The target is a tail assembly chaperone: MANTNRRGANTTPEDDAASTTDEPDLDKATVELKWAGLTFTIPKRRGRWPVSALRDFARGRNYEAVVTLIGGEKPWQKLAEKCPTGDAFDEFLDYVRGVIEKECVL

The starting antibody Fv, with each chain numbered sequentially: VH: EVQLQQSGPDLVKPGASVKISCKTSGYNFKKYAMHWVKQSHGKSLEWIGGIYPGSGRTSYNQKFKDKATMTVDKSSSTGYMELRSLTSEDSAVYYCTRVRSQINPLTQFAYWGQGTLVTVSS VL: DIQMTQTTSSLSASLGDRVTITCSASQGIGNNLNWYQQKPDGTVKLLIYYTSELQSGVPSRFSGSGSGTDYSLTISNLEPEDIATYYCQQNLRAPVTFGGGTKLEIK

Computed backbone of the complex, before any changes:
Amino acid sequence: MANTNRRGANTTPEDDAASTTDEPDLDKATVELKWAGLTFTIPKRRGRWPVSALRDFARGRNYEAVVTLIGGEKPWQKLAEKCPTGDAFDEFLDYVRGVIEKECVL
Amino acid sequence: EVQLQQSGPDLVKPGASVKISCKTSGYNFKKYAMHWVKQSHGKSLEWIGGIYPGSGRTSYNQKFKDKATMTVDKSSSTGYMELRSLTSEDSAVYYCTRVRSQINPLTQFAYWGQGTLVTVSS
Amino acid sequence: DIQMTQTTSSLSASLGDRVTITCSASQGIGNNLNWYQQKPDGTVKLLIYYTSELQSGVPSRFSGSGSGTDYSLTISNLEPEDIATYYCQQNLRAPVTFGGGTKLEIK
């Protein structure tokens, strides 16, 4: 993913002359995960992900990491109602990976 | 066992292009990002970019955006990196790598290919 | 971009020594610091991830520590197979960056 940086990649001379404007703060930008009628919000930049999620990803614990990333216990309870089996949750994980590939920045 | 097997060394002329392959086995190719790293003579390791095999989407180090093109062939579980307009500055060893995590594409580079030496004759 | 610095480019030590290799970041990177070993034949392996976690198959004589901007890799009992170049690397944000490497030689 890199679409968010393209607006800020190059400033034209006309942009420099117009005014001082804030670029969207990539550190505060978010991405929505929309799946099975549920919406979860995660940071767009990986460095803003919860540190426990980053550690769990590093250890290969994708389930735990993603639960933390979507906001922990409360969002997980809603998700569990829609994912009653391990296969259903694996489909959610595949969805999450796809969105991260498309929308998140490194 | 996870394996990344790169194509052999290339001796190429200035101005030409080279395409390096990275054939993988032992894991689900489309579920892990693949990255490429350049090692210039001496000690420099530089990240070139990463590719998401599922979508084919790429993220490049700005330094290499106009030099490298990464692609994948999902049917053969093989990643490719093409270097164009070669100069002596492109003489290096190039590595493909796979990240640890299926979900976080910029985790650690847990598995590495053996490296491919590219020598640009000048 | 986050710059990673290994000020010692070459280090000589005797078998059995305790060896410490250091690495610094130009800004705070938390625990997003990793260590790689490159053998003389060019083979690269992940040693330590997330500052202090050992990769599977890595001998327990390797350890990592640090926080903020200052990190180290320690080999507690140097063995002949530890002849290699060691690189630190941050993965907090792109572009991913590496230190310049520390070549470890046996006296």

All structures and outcomes here are computed predictions, plausible but untested by experiment.

What happens with heavy Tyr52→Gln/Leu106→Asn, in CDR-H2 and CDR-H3?

Prediction: The pair is inferior to the starting design by the score. Originally, heavy Tyr52 rests against target Glu101, and heavy Leu106 against target Arg46 and the target's own Leu106. The mutant cannot be placed reliably. Both mutations remove nonpolar surface, but their effects cannot be separated here.

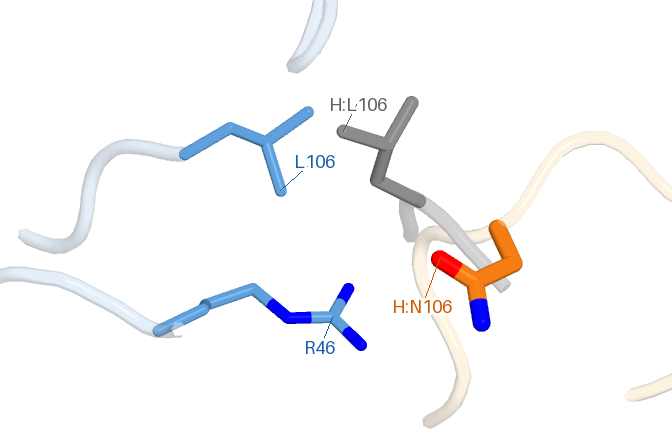
Heavy Leu106→Asn near target Arg46 and Leu106, with the old side chain gray, the new one orange and target residues blue. Dashes in these pictures mark polar contacts in a single prediction; a bond that most other predictions lack is treated as absent in the text.

What about heavy Leu106→Glu alone?

Prediction: The modelled interaction gets weaker. Glutamate might seem a natural partner for target Arg46, but no dependable binding arrangement emerges. A charge is probably a poor substitute for leucine's hydrophobic contact with target Leu106.

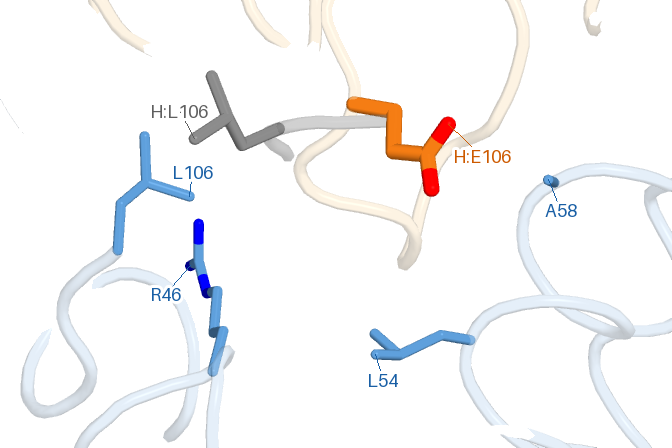
Heavy Leu106→Glu with target Arg46, Leu54, Ala58 and Leu106.

How does the uncharged version, heavy Leu106→Gln, fare?

Prediction: It is expected to be damaging, so the starting design remains the current lead. Again the model cannot settle on a placement. Since a neutral polar residue also loses, the problem seems to be giving up leucine's greasy side chain, beyond any effect of charge.

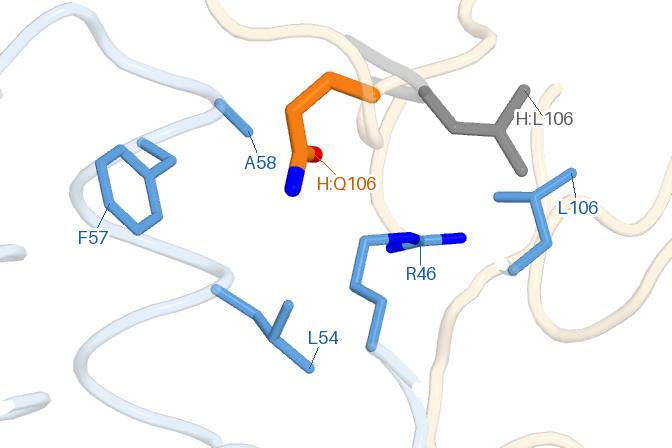
Heavy Leu106→Gln with target Arg46, Phe57 and Leu106.

What does light Asn32→Phe do in CDR-L1?

Prediction: The modelled interaction gets much stronger, and this design becomes the current lead. Asparagine only grazes target Arg46 and Leu54, whereas phenylalanine lies across target Val51, Leu54, Arg55 and Ala58. Covering this largely nonpolar helical patch probably explains the gain. Elsewhere, heavy Asn104 gains a hydrogen bond to target Arg46, and light Arg93 no longer sits close to the like-charged target Arg45.

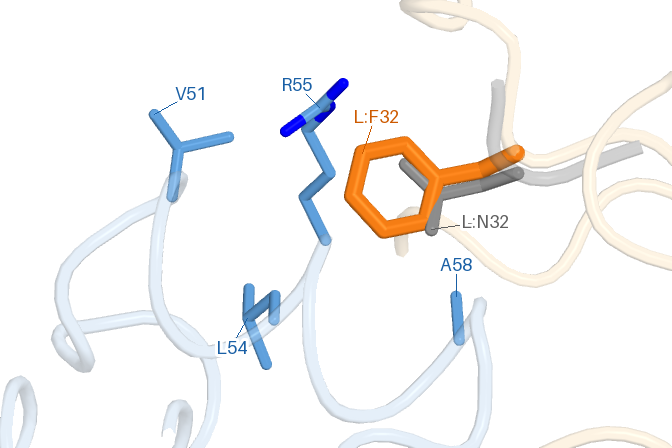
Light Asn32→Phe with target Val51, Leu54, Arg55 and Ala58, the old binder overlaid on the new pose.

How does heavy Tyr52→Lys compare?

Prediction: By the score, it is far inferior to the current lead. Tyrosine presses against target Ile100 and Glu101, while the lysine design has no trustworthy pose. Despite the nearby acid, this site appears to value a broad ring over a complementary charge.

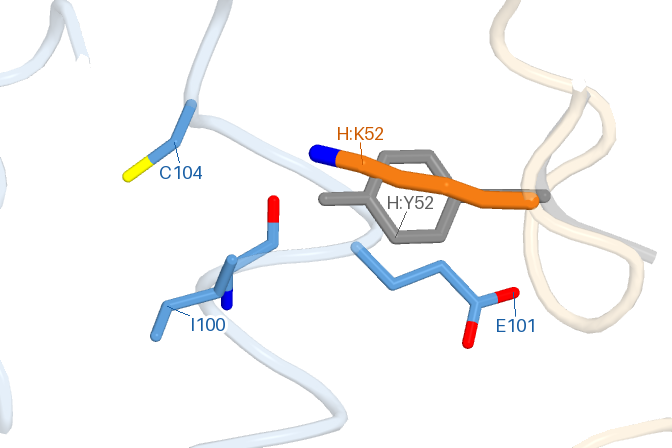
Heavy Tyr52→Lys overlaid on the earlier pose, with target Ile100, Glu101 and Cys104.

What comes of heavy Gln102→Phe, in CDR-H3?

Prediction: The mutation is predicted to be tolerated, with no real change, and is not kept. Glutamine skims target Asn62 and Arg97; phenylalanine settles against target Asn62 and Leu93. Neighboring heavy Ile103 loses its contact with that asparagine, so the ring may merely trade one contact for another.

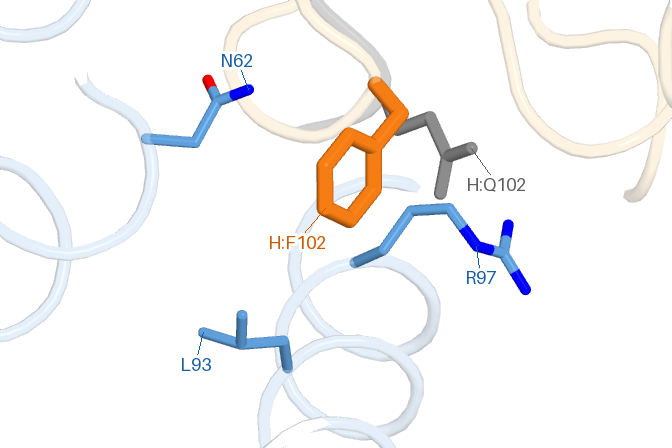
Heavy Gln102→Phe with target Asn62, Leu93 and Arg97.

And heavy Lys31→Gly/Asn104→Glu, in CDR-H1 and CDR-H3?

Prediction: The design is about level with the current lead, which stays. Heavy Glu104 turns a hydrogen bond to target Arg46 into a salt bridge. Glycine, however, gives up lysine's salt bridge to target Asp94 and most of its contact with target Arg97. A gain and a loss may be cancelling.

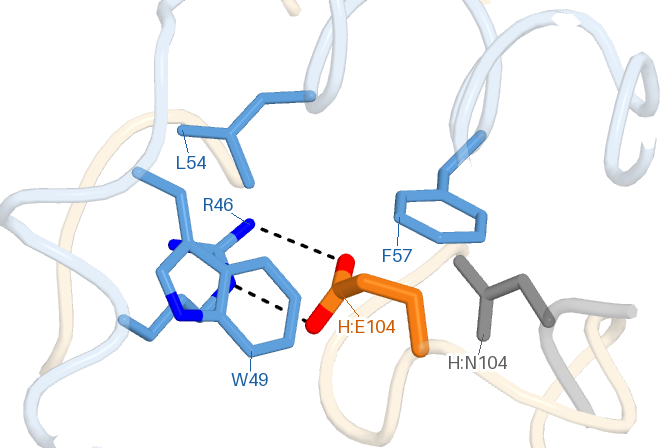
Heavy Asn104→Glu with target Arg46, Trp49, Leu54 and Phe57.

What does heavy Asn104→Asp do by itself?

Prediction: It is predicted to be advantageous and joins light Phe32 in the current lead. Aspartate keeps asparagine's contacts with target Trp49 and Phe57 while forming a salt bridge to target Arg46. The likely benefit is a matching charge with almost no change in shape. The previous design has that bridge too, but glutamate's extra length or the accompanying glycine may offset it.

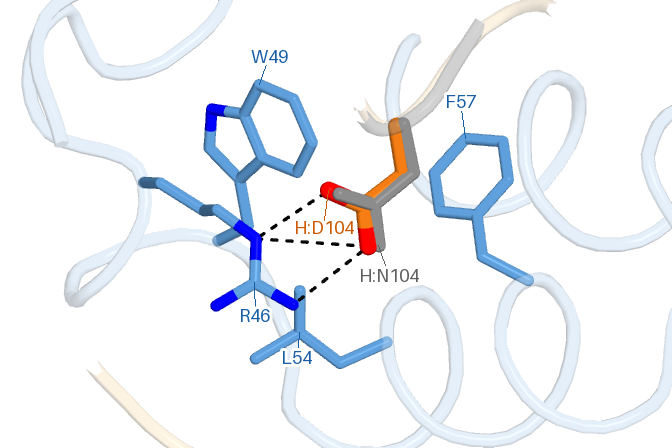
Heavy Asn104→Asp with target Arg46, Trp49, Leu54 and Phe57.

Does heavy Arg57→Gln, in CDR-H2, make a difference?

Prediction: The modelled interaction is essentially unchanged, and arginine stays. Both residues hydrogen-bond to the backbone of target Glu101 and Cys104, a job that apparently needs no positive charge. Heavy Ser55 takes over the contact with target Lys102.

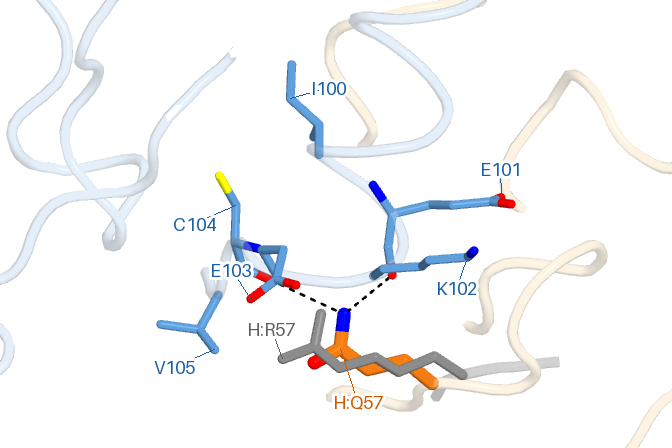
Heavy Arg57→Gln with target Glu101, Lys102 and Cys104.

What happens when heavy Leu106→Asn is made alone in the current lead?

Prediction: The modelled interaction gets much weaker. Leucine's packing against target Arg46 and Leu106 gives way to glancing contacts, and the binder shifts. Heavy Asp104 also stops packing against target Arg46, and heavy Ser101 loses its hydrogen bond to target Asn62. This suggests that the leucine helps seat the whole loop.

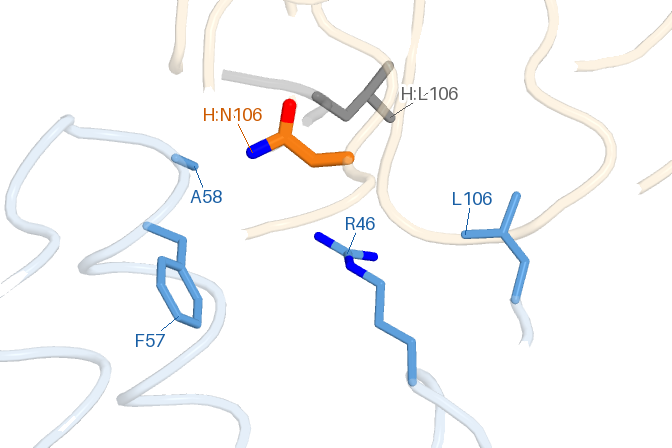
Heavy Leu106→Asn with target Arg46, Phe57, Ala58 and Leu106.

How about heavy Gln102→Asn/light Leu92→Pro, one in each CDR3?

Prediction: The pair scores as tolerated but no better, and is set aside. Heavy Asn102 makes a new hydrogen bond to target Asn62, while heavy Lys30 loses one to target Arg97. Light residue 92 bonds to target Arg46 through its backbone, which proline still manages.

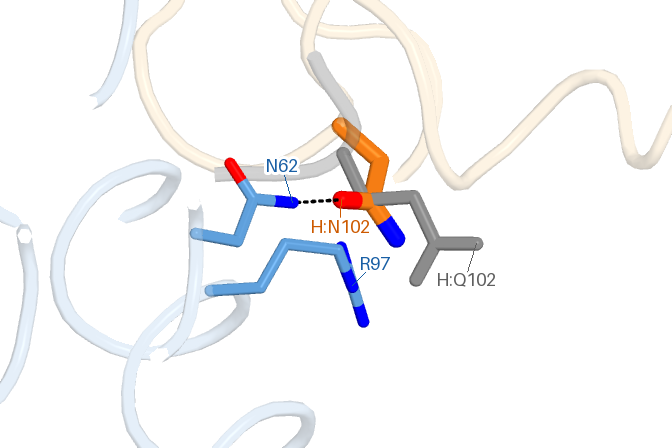
Heavy Gln102→Asn with target Asn62 and Arg97.

What is the effect of heavy Lys31→Asn?

Prediction: It is neutral by the score, leaving the current lead in place. Asparagine keeps lysine's packing against target Arg97 and adds a hydrogen bond. Heavy Lys30, though, loses its backbone bond to that arginine and brings a like charge near it, perhaps erasing any benefit.

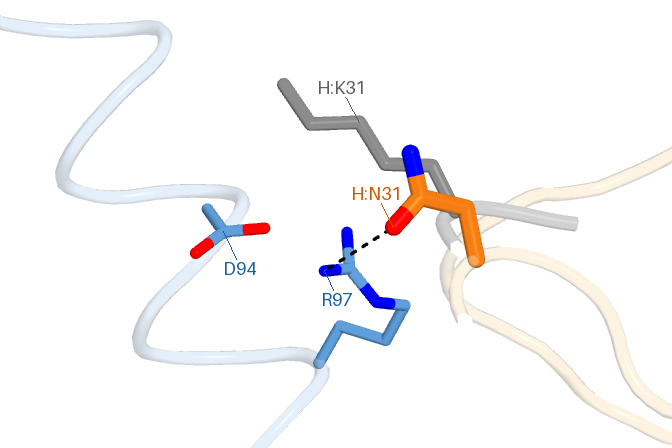
Heavy Lys31→Asn with target Asp94 and Arg97.

Where does light Tyr50→Phe/Ala94→Pro, in CDR-L2 and CDR-L3, land?

Prediction: It roughly ties with the current lead and is not carried forward. Phenylalanine covers target Arg55, Ala58 and Arg59 just as tyrosine does, so the hydroxyl looks dispensable. Proline makes fuller contact with target Leu106 than alanine does, but heavy Trp47 loses its own contact there.

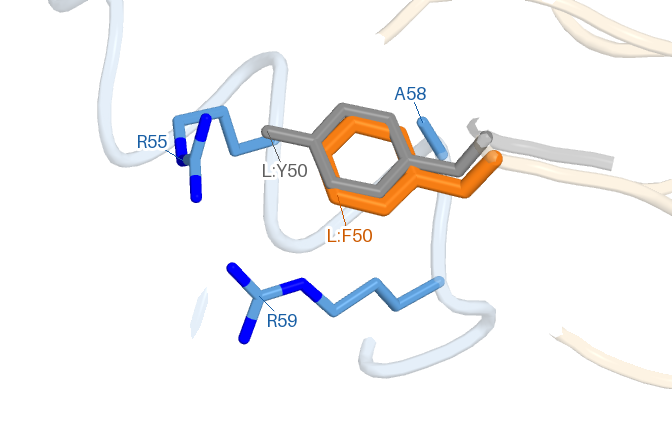
Light Tyr50→Phe with target Arg55, Ala58 and Arg59.

What follows from heavy Arg100→Tyr/light Glu53→Asp, in CDR-H3 and CDR-L2?

Prediction: This design is superior by the score and becomes the current lead. Arginine only brushes target Ala58, Arg59 and Gly60, whereas tyrosine lies against the alanine and glycine, whose small size leaves room for a ring. Light Asp53 preserves the salt bridge to target Arg59 with a shorter side chain. The tyrosine makes the more visible change, but neither mutation is tested alone, so the credit stays with the pair.

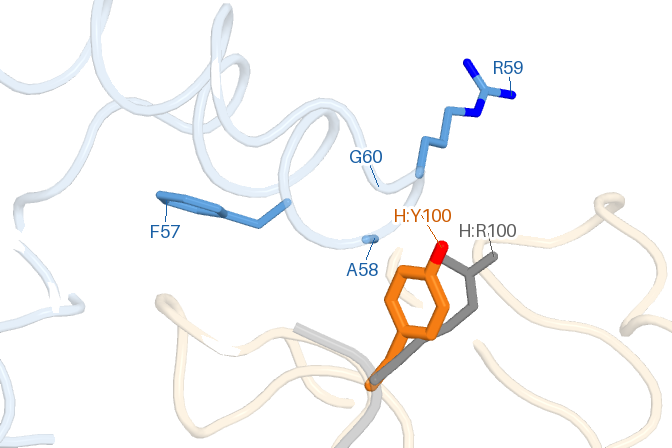
Heavy Arg100→Tyr with target Phe57, Ala58, Arg59 and Gly60.

How does light Phe32→Tyr/Asn91→His, in CDR-L1 and CDR-L3, perform?

Prediction: The combination is predicted to be damaging. Tyrosine adds hydrogen bonds to the backbone of target Val51 and Arg55 but loses packing against the valine, and heavy Tyr100 loses its contact with target Ala58. Histidine retains the backbone bond to target Arg46. Either a hydroxyl on a nonpolar patch or histidine's bulk could be responsible.

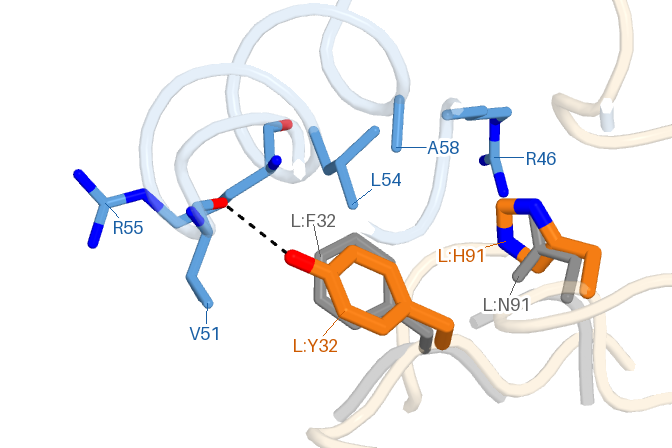
Light Phe32→Tyr/Asn91→His with target Arg46, Val51, Leu54 and Arg55.

What about heavy Tyr100→Thr/Leu106→Glu?

Prediction: The modelled interaction is weaker than the current lead's. Threonine hardly reaches target Ala58, forfeiting the ring's packing. Glutamate keeps leucine's partners and forms a salt bridge with target Arg46, but light Asn91 loses its backbone bond to that residue. Both mutations may contribute, and the new bridge is evidently not enough to compensate.

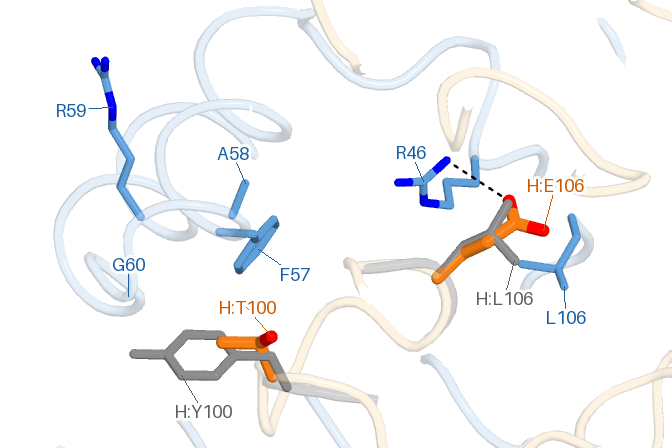
Heavy Tyr100→Thr/Leu106→Glu with target Arg46, Ala58, Gly60 and Leu106.

What does heavy Gly54→Lys/light Tyr50→Val, one in each CDR2, bring?

Prediction: The pair is predicted to be tolerated, without a gain, and is not adopted. Heavy residue 54 stays at the fringe of target Glu101. Valine gives up most of tyrosine's contact with target Arg55 and Arg59, and heavy Lys31 loses its salt bridge to target Asp94. The contacts do not explain why this costs so little.

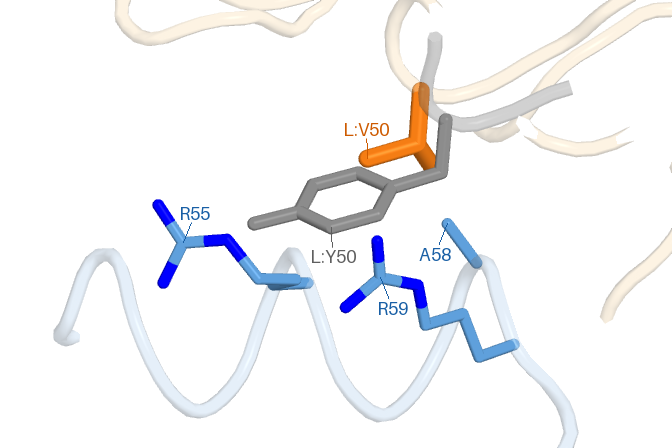
Light Tyr50→Val with target Arg55, Ala58 and Arg59.

The best design overall carries heavy Arg100→Tyr/Asn104→Asp and light Asn32→Phe/Glu53→Asp. It is far superior to the start by the score, and its interface is modelled with confidence.

Its sequence: VH: EVQLQQSGPDLVKPGASVKISCKTSGYNFKKYAMHWVKQSHGKSLEWIGGIYPGSGRTSYNQKFKDKATMTVDKSSSTGYMELRSLTSEDSAVYYCTRVYSQIDPLTQFAYWGQGTLVTVSS VL: DIQMTQTTSSLSASLGDRVTITCSASQGIGNFLNWYQQKPDGTVKLLIYYTSDLQSGVPSRFSGSGSGTDYSLTISNLEPEDIATYYCQQNLRAPVTFGGGTKLEIK

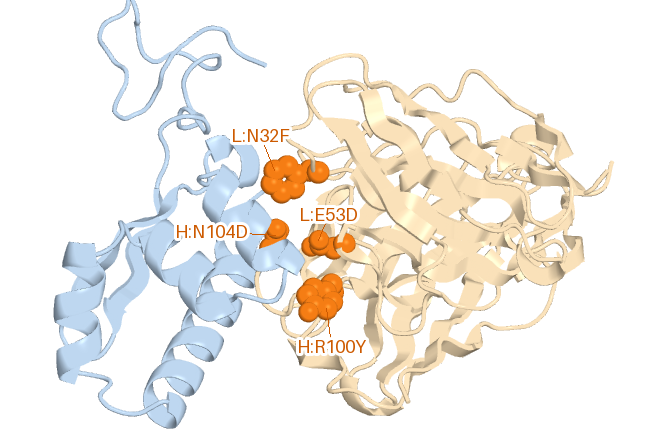
The final complex, with the target pale blue, the binder pale orange and side chains that differ from the start as orange spheres.

For this target, the predictions favor nonpolar coverage of the helical patch around Val51, Leu54 and Arg55, where phenylalanine at light 32 gives the largest gain. They also favor aspartate at heavy 104, paired with target Arg46, and leucine at heavy 106, against target Arg46 and Leu106. Tyrosine is preferred at heavy 52, beside target Glu101. Heavy Tyr100 over target Ala58 and Gly60 and light Asp53 opposite target Arg59 are favored as a pair.

Heavy 31, 54, 57 and 102 and light 50, 92 and 94 look more forgiving, though several change only alongside another mutation. The predictions argue against polar or acidic residues at heavy 106, lysine at heavy 52, and light Tyr32 combined with His91. Here, a complementary charge appears to help when it preserves shape and packing, and to hurt when it replaces a well-seated hydrophobic side chain.